# Nanobody variants against a fungal thioredoxin domain

The nanobody covers a patch of helices, loops and a little strand on a thioredoxin domain-containing protein from Dikarya. The surface includes part of the Cys-Pro-Asp-Cys motif, some exposed backbone, and both basic and acidic side chains.

Target sequence: MPIRTLETPDIATLTSAPEEYLIFYSSVVDGKMWCPDCRDVEGRVNAAFAGAKQPSALIVFVGDRPTWKSPDNKYRKAPFNIRGVPTLLKLKDGKEVGRLVEGEILSSKLDELISGQ

Starting nanobody: EVQLVESGGGVVQPGGSLRLSCAASGFISSDFIMYWYRQAAGIERELIASIEIDGSTDYADSVKGRFTISRDNSENTMYLQMNSLRAEDTGLYYCVKGLPGYLAPEPDGEIAHWGQGTLVTVSS

The two are predicted to dock like this:
């Protein structure tokens, strides 16, 4: 079962989303996510979230390279304060309760975050 | 393992030229934004040049028009051509592997990789 994805959604869409996790990725350009670090974590993320019994997650594509590299990009500001991609957030009642960036997503920290540790 | 080895520094007279090299290993450098930083004694590190994944470049005003960053993907090597060198260009020059999903290396949350630096001395 594929994980739900949205391309550059409005902040209001994200703050009202029902999913327990938000995963910020670079958008697809020429057939692949332009950020190689996002490609590196994709398999681990799919293993963790792409299933009926898995926690709910929403993939957020943040835009092409020029759009994301703008310091004024909406995802860089409150409430999410995303500094780079990939970034994975755990939400509870719409509030951030955990954050993993880059290689942390590949580590045991993801298992710990999902289990509530 | 990610490694960055700078070379090409040395002593040069004002108005002279040097070409610095940064040999990368453990990653494909064209997949990452790469930087040159420099540090003079008693001064914070200064970002002087960057080269993006798409090859676009940017420079600090202090070096614009005199320095050129470039990349040879077949040798996994980045270069800094420094022309019209001045005494104020003296310093330790660092090659830095950035993170493509970030704007620039961040000092206190740093997950970028830095080389050990190569010394450039501009003196008469």
């Amino acid at each position: 079962m594929p994980i739900r994805t949205l391309e550059t959604p409005d902040i209001a869409t994200l703050t009202s989303a029902p999913e327990e996790y938000l995963i910020f990725y670079s958008s697809v350009v020429d057939g692949k996510m332009w950020c190689p670090d996002c490609r590196d974590v994709e398999g681990r993320v799919n293993a963790a979230f792409a299933g009926a019994k898995q926690p709910s997650a929403l993939i957020v594509f943040v835009g092409d390279r020029p759009t994301w590299k703008s310091p004024d990009n909406k995802y860089r500001k409150a409430p999410f304060n995303i500094r780079g991609v990939p970034t994975l957030l755990k939400l509870k009642d719409g509030k951030e309760v955990g954050r993993l960036v880059e290689g942390e997503i590949l580590s045991s920290k993801l298992d710990e975050l999902i289990s509530g540790q | 393992e990610v490694q960055l080895v700078e070379s090409g520094g040395g002593v040069v007279q004002p108005g002279g030229s040097l070409r610095l090299s940064c040999a990368a290993s453990g990653f494909i450098s064209s997949d990452f934004i790469m930087y040159w930083y420099r540090q003079a004694a008693g001064i914070e590190r200064e970002l002087i040049a960057s080269i993006e994944i798409d090859g676009s470049t940017d420079y600090a005003d202090s070096v614009k028009g005199r320095f050129t960053i470039s990349r040879d993907n077949s040798e996994n090597t980045m270069y800094l051509q420094m022309n019209s060198l001045r005494a104020e260009d003296t310093g330790l020059y660092y090659c830095v592997k950035g993170l493509p999903g970030y704007l620039a290396p961040e000092p206190d949350g740093e997950i970028a990789h830095w080389g050990q630096g190569t010394l450039v001395t501009v003196s008469s």

Every structure and change in binding described here is a computer prediction, with nothing measured at the bench. Numbering runs sequentially along each chain and follows no antibody scheme.

The starting binder touches the target mainly through CDR3, whose L99 to L103 stretch lies against target residues including C35, P36, W68, K69, R83, V85 and E102. Binder E106 forms a salt bridge with target R83, and I53 in CDR2 rests on target R65. Each round swaps residues in the parent, the best design so far, and is judged against it.

## Round 1: G101L/Y102F

In CDR3, G101 hydrogen-bonds through its backbone to target W68 and V85. Y102 makes a backbone hydrogen bond to target K69 and lies against R83, G84 and E102.

Predicted affinity is far lower, and the parent stays. The variant has no reliable placement on the target. Leucine may crowd a spot where the two backbones meet, but the paired swaps cannot be judged separately.

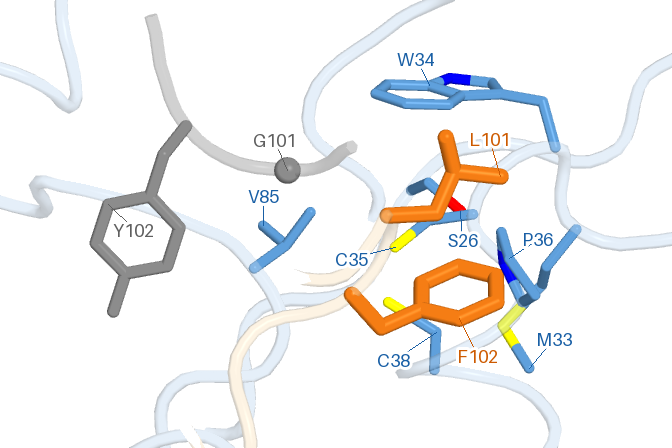
G101L/Y102F laid onto the parent's pose, with old side chains in gray, new ones in orange, and target S26, M33, W34, C35, P36, C38 and V85 in blue. The close-ups each come from a single predicted structure, whose polar contacts are dashed; a bond that most other predictions lack is treated as absent in the text.

## Round 2: I53Y/L99W

Two aliphatic side chains become aromatic: I53 in CDR2, which touches target R65, and L99 in CDR3, which touches target E102.

Computed binding goes down sharply, so neither swap is kept. No dependable binding geometry emerges. One or both rings may be too bulky for their sites.

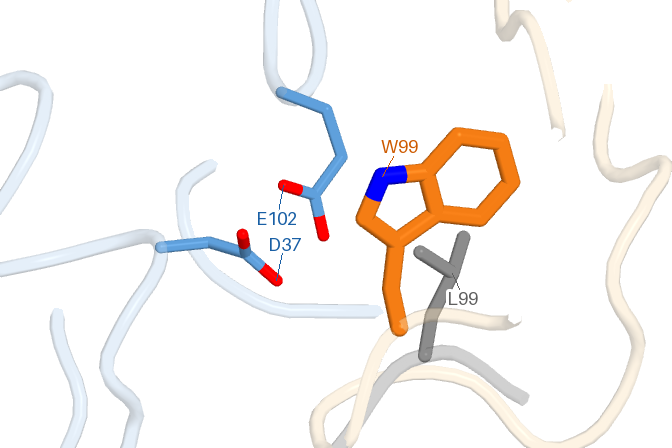
The L99W swap with target D37 and E102.

## Round 3: D31R

This swap reverses the charge of D31, a CDR1 residue that only grazes target P36.

The variant underperforms badly in silico and is dropped. Its position on the target is uncertain, and the faint original contact does not explain so large a loss.

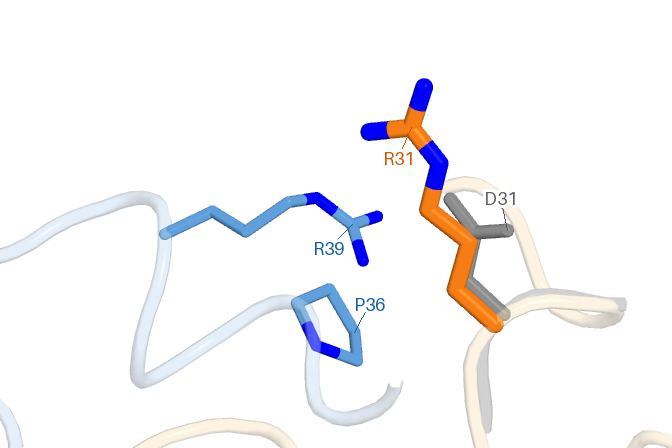
D31R laid onto the parent's pose, with target P36 and R39.

## Round 4: P100F

P100 in CDR3 sits against target C35 and P36, and its backbone hydrogen-bonds to target K69.

With phenylalanine, the modelled interaction gets much weaker, and proline stays. The complex cannot be placed with confidence. Proline restricts backbone rotation and probably shapes the loop for this surface, whereas phenylalanine removes that restraint and needs more room.

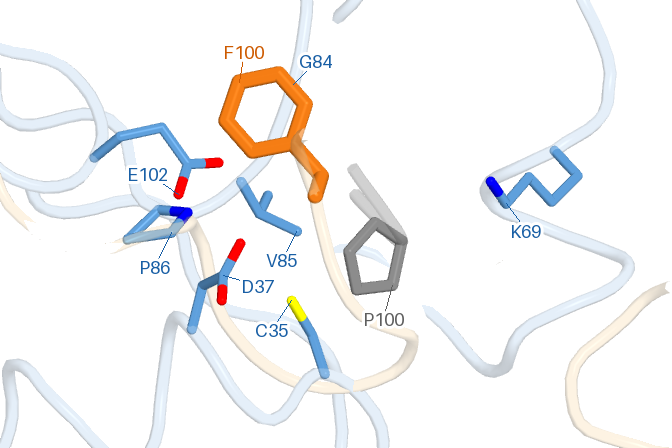
P100F laid onto the parent's pose, with target C35, D37, K69, G84, V85, P86 and E102.

## Round 5: G101Q

Glutamine puts a long polar side chain on binder G101, whose backbone bonds to target W68 and V85.

Predicted affinity is much lower, leaving the parent in place. No trustworthy pose is found. A swap here is thus damaging by itself, likely because glycine's lack of a side chain lets the loop reach the backbone of target V85.

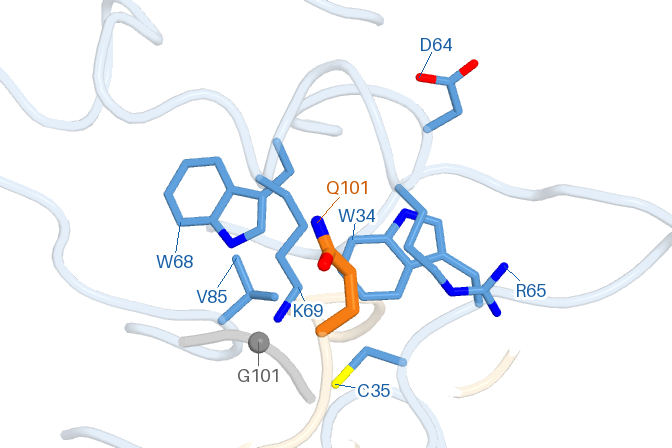
G101Q laid onto the parent's pose, with target W34, C35, D64, R65, W68, K69 and V85.

## Round 6: G109E

Farther along CDR3, glutamate replaces G109, which has no lasting contact with the target.

Computed binding drops steeply, and the swap is set aside. The binding mode becomes uncertain, and the contacts offer no explanation. An indirect effect of glutamate on the loop is possible.

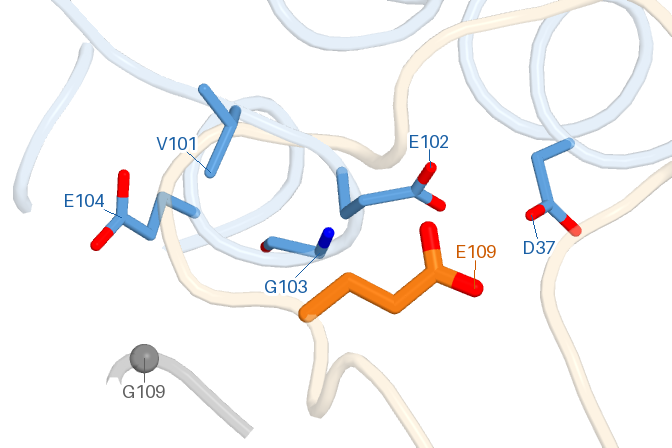
G109E laid onto the parent's pose, with target D37, V101, E102, G103 and E104.

## Round 7: L103P

Proline replaces L103, a CDR3 leucine that nestles against target K69, P71 and R76.

Predicted affinity is about unchanged, and the parent is retained. P103 keeps only the contact with target R76, and binder P100 and Y102 lose their backbone hydrogen bonds to target K69. Binder E52 gains a salt bridge with that lysine, which may offset the losses.

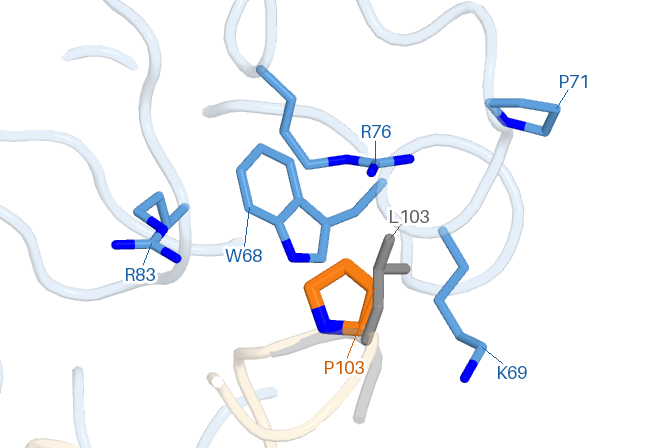
L103P with target W68, K69, P71, R76 and R83.

## Round 8: Y102D

Aspartate replaces binder Y102, which lies across target R83, G84 and E102 and bonds through its backbone to K69.

The modelled interaction gets far weaker, so tyrosine stays. The variant settles into no convincing pose. It probably loses the ring's broad packing surface while bringing a negative charge near target E102.

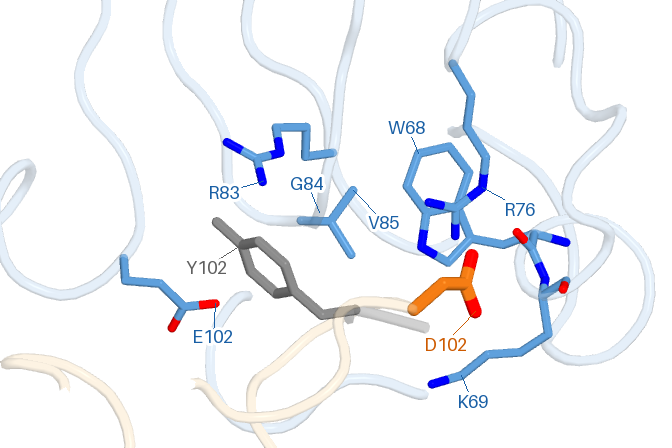
Y102D laid onto the parent's pose, with target W68, K69, R76, R83, G84, V85 and E102.

## Round 9: G101I

Binder G101, the backbone partner of target W68 and V85, now becomes a branched, hydrophobic isoleucine.

In silico, this variant underperforms by a wide margin and is discarded. Its placement is unreliable. Polar and hydrophobic replacements fare alike, suggesting that the position depends on glycine's small size or backbone freedom.

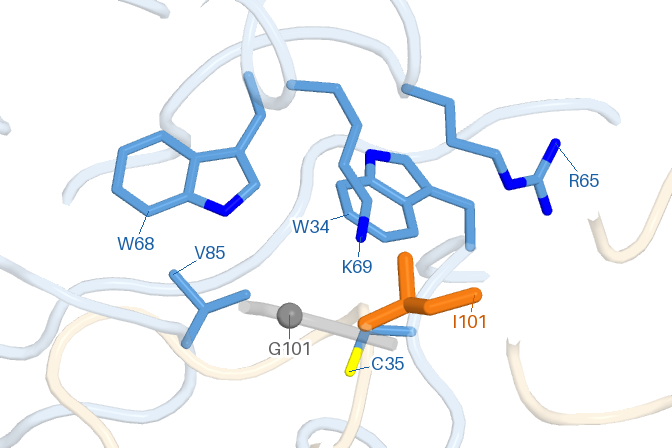
G101I laid onto the parent's pose, with target W34, C35, R65, W68, K69 and V85.

## Round 10: I33D

In CDR1, aspartate replaces I33, which makes no consistent contact with the target.

Computed binding goes up, and I33D enters the parent. D33 forms salt bridges with target R65 and K69. These basic residues sit about a helical turn apart, so a carboxylate can engage both, which likely accounts for the gain.

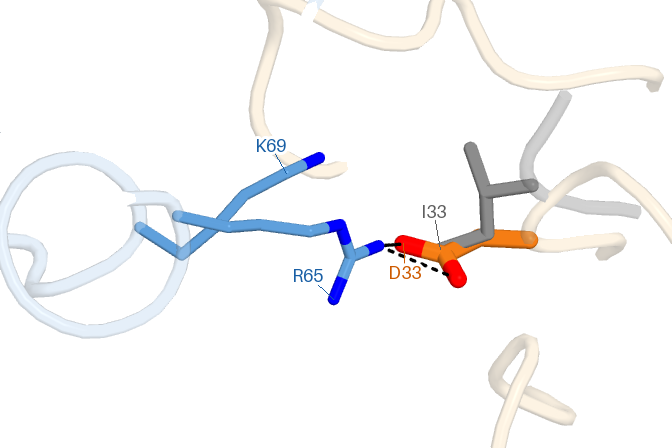
I33D with target R65 and K69.

## Round 11: I111F

I111, near the end of CDR3, has no stable target contact and becomes phenylalanine.

Predicted affinity is higher, and the parent now carries I33D/I111F. The ring rests against target R83 and V101. Its longer reach probably lets it cover the valine and part of the arginine side chain.

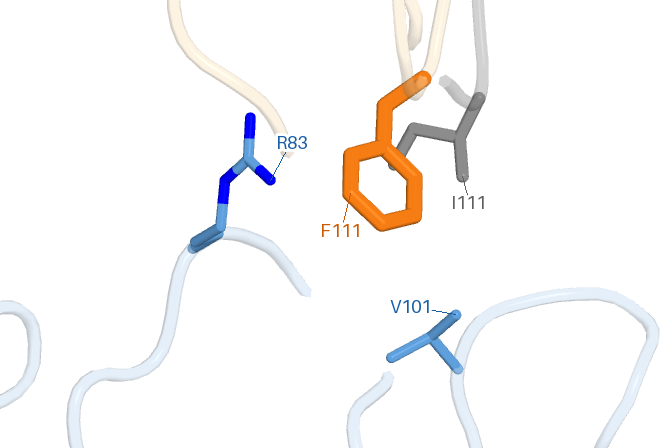
I111F with target R83 and V101.

## Round 12: L103P

Proline is tried in the updated parent, where L103 still touches target K69, P71 and R76.

The modelled interaction gets much weaker, and leucine is kept. P103 contacts target W68 and R76, while binder P100 and Y102 again lose their backbone bonds to target K69. Unlike in round 7, no new salt bridge appears. With binder D33 already engaging that lysine, there may be less scope for compensation.

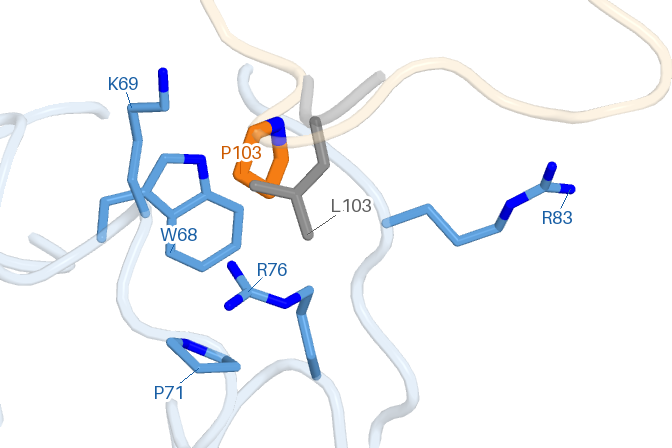
L103P with target W68, K69, P71, R76 and R83.

## Round 13: D31R/G109D

Neither D31 in CDR1 nor G109 in CDR3 holds a steady contact with the target in this parent.

The pair outperforms the parent in silico, and both swaps are carried forward. R31 only brushes target P36, while D109 forms a salt bridge with target R83. That arginine loses its bridge to binder E110 and its packing with binder F111. Elsewhere, binder D54 gains packing and a salt bridge with target R65, and binder P100 regains contact with target C35.

D109 is a plausible contributor, and its shorter side chain may fit where glutamate did not. It is never tested alone, however, and the contacts do not explain why D31R is acceptable here after round 3.

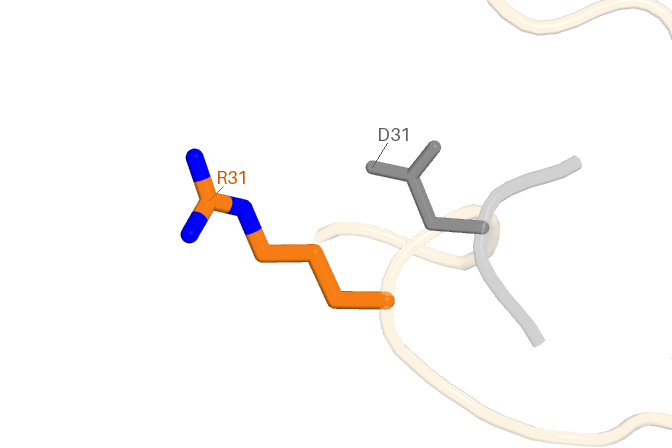
The D31R swap, with no target residue close enough to be drawn.

## Round 14: E52W/L103Q

E52 in CDR2 lies against target R65 and K69 and forms a salt bridge with R65. Binder L103 touches target K69, P71 and R76.

Computed binding goes down, and the parent stands. W52 only skims target R65 and K69. Q103 hydrogen-bonds to the backbone of target K69 and S70 and rests on K69 and R76, but no longer on P71. The lost salt bridge and packing may outweigh the new hydrogen bonds, though each swap's share is unknown.

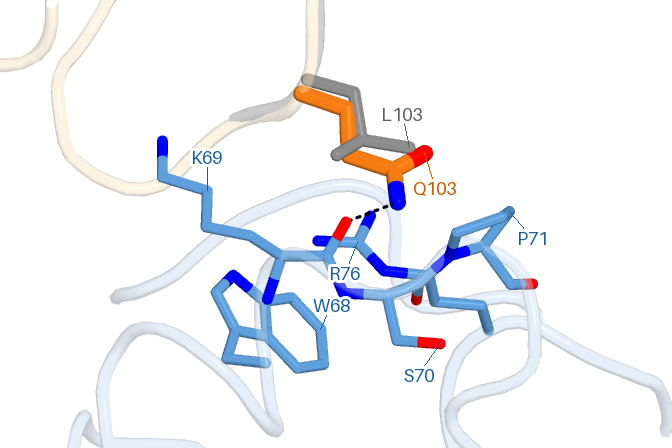
The L103Q swap with target W68, K69, S70, P71 and R76.

## Round 15: D54Y/L99D

D54 in CDR2 makes both packing and a salt bridge with target R65, and L99 in CDR3 leans on target E102.

Predicted affinity holds roughly level, so the swaps are not adopted. Y54 lies against target W34 and hydrogen-bonds to its backbone. D99 sits near the like charges of target D37 and E102, and binder D109 loses its bridge to target R83. The tyrosine's new contacts may balance these electrostatic costs.

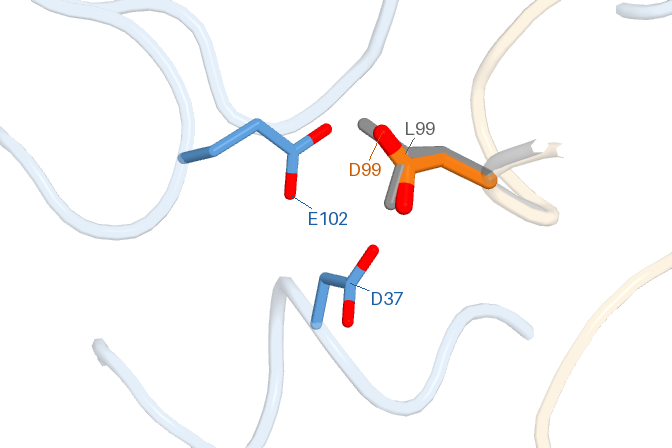
The L99D swap with target D37 and E102.

## The best design

The top-ranked variant is D31R/I33D/G109D/I111F, from round 13. Its predicted affinity is far higher than the starting nanobody's, and its interface is modelled with confidence.

Final nanobody: EVQLVESGGGVVQPGGSLRLSCAASGFISSRFDMYWYRQAAGIERELIASIEIDGSTDYADSVKGRFTISRDNSENTMYLQMNSLRAEDTGLYYCVKGLPGYLAPEPDDEFAHWGQGTLVTVSS

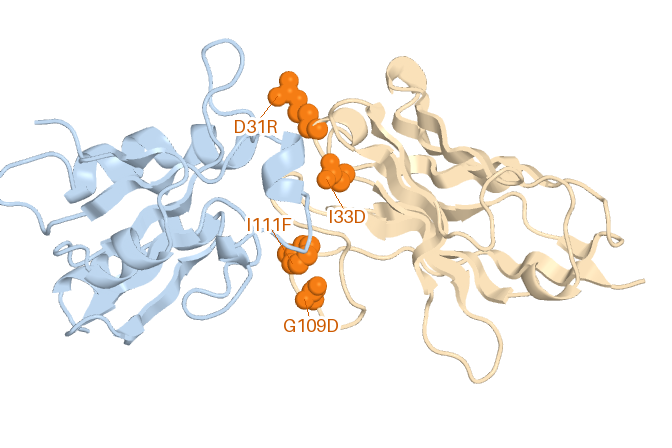
The whole final complex, with the target in pale blue, the binder in pale orange, and the side chains of D31R/I33D/G109D/I111F as orange spheres.

## What this target wants from a binder

The predictions favor an intact CDR3 core. This means proline at 100 against target C35, P36 and D37, glycine at 101 for backbone bonds to target W68 and V85, and tyrosine at 102 across target R83, G84 and E102. Leucines flank it, with 99 on target E102 and 103 on target K69, P71 and R76.

Around that core, they favor acidic side chains facing the target's basic ones. In the final model, binder D33 pairs with target K69, binder E52 and D54 with target R65, and binder D109 with target R83. Phenylalanine at 111 raises computed binding when introduced, although it is not among the final model's main contacts. Arginine at 31 is supported only alongside the other retained swaps.

The predictions argue against bulky residues at binder positions 100 and 101, aspartate at 102 and proline at 103. Glutamate at 109 also fares poorly in its one test. Large aromatics at 52, 53 and 99 are suspect, as is an acid at 99 beside target D37 and E102, but that evidence comes only from paired swaps. Because L103P and D31R each fare differently in different backgrounds, a swap is worth reassessing whenever the parent changes.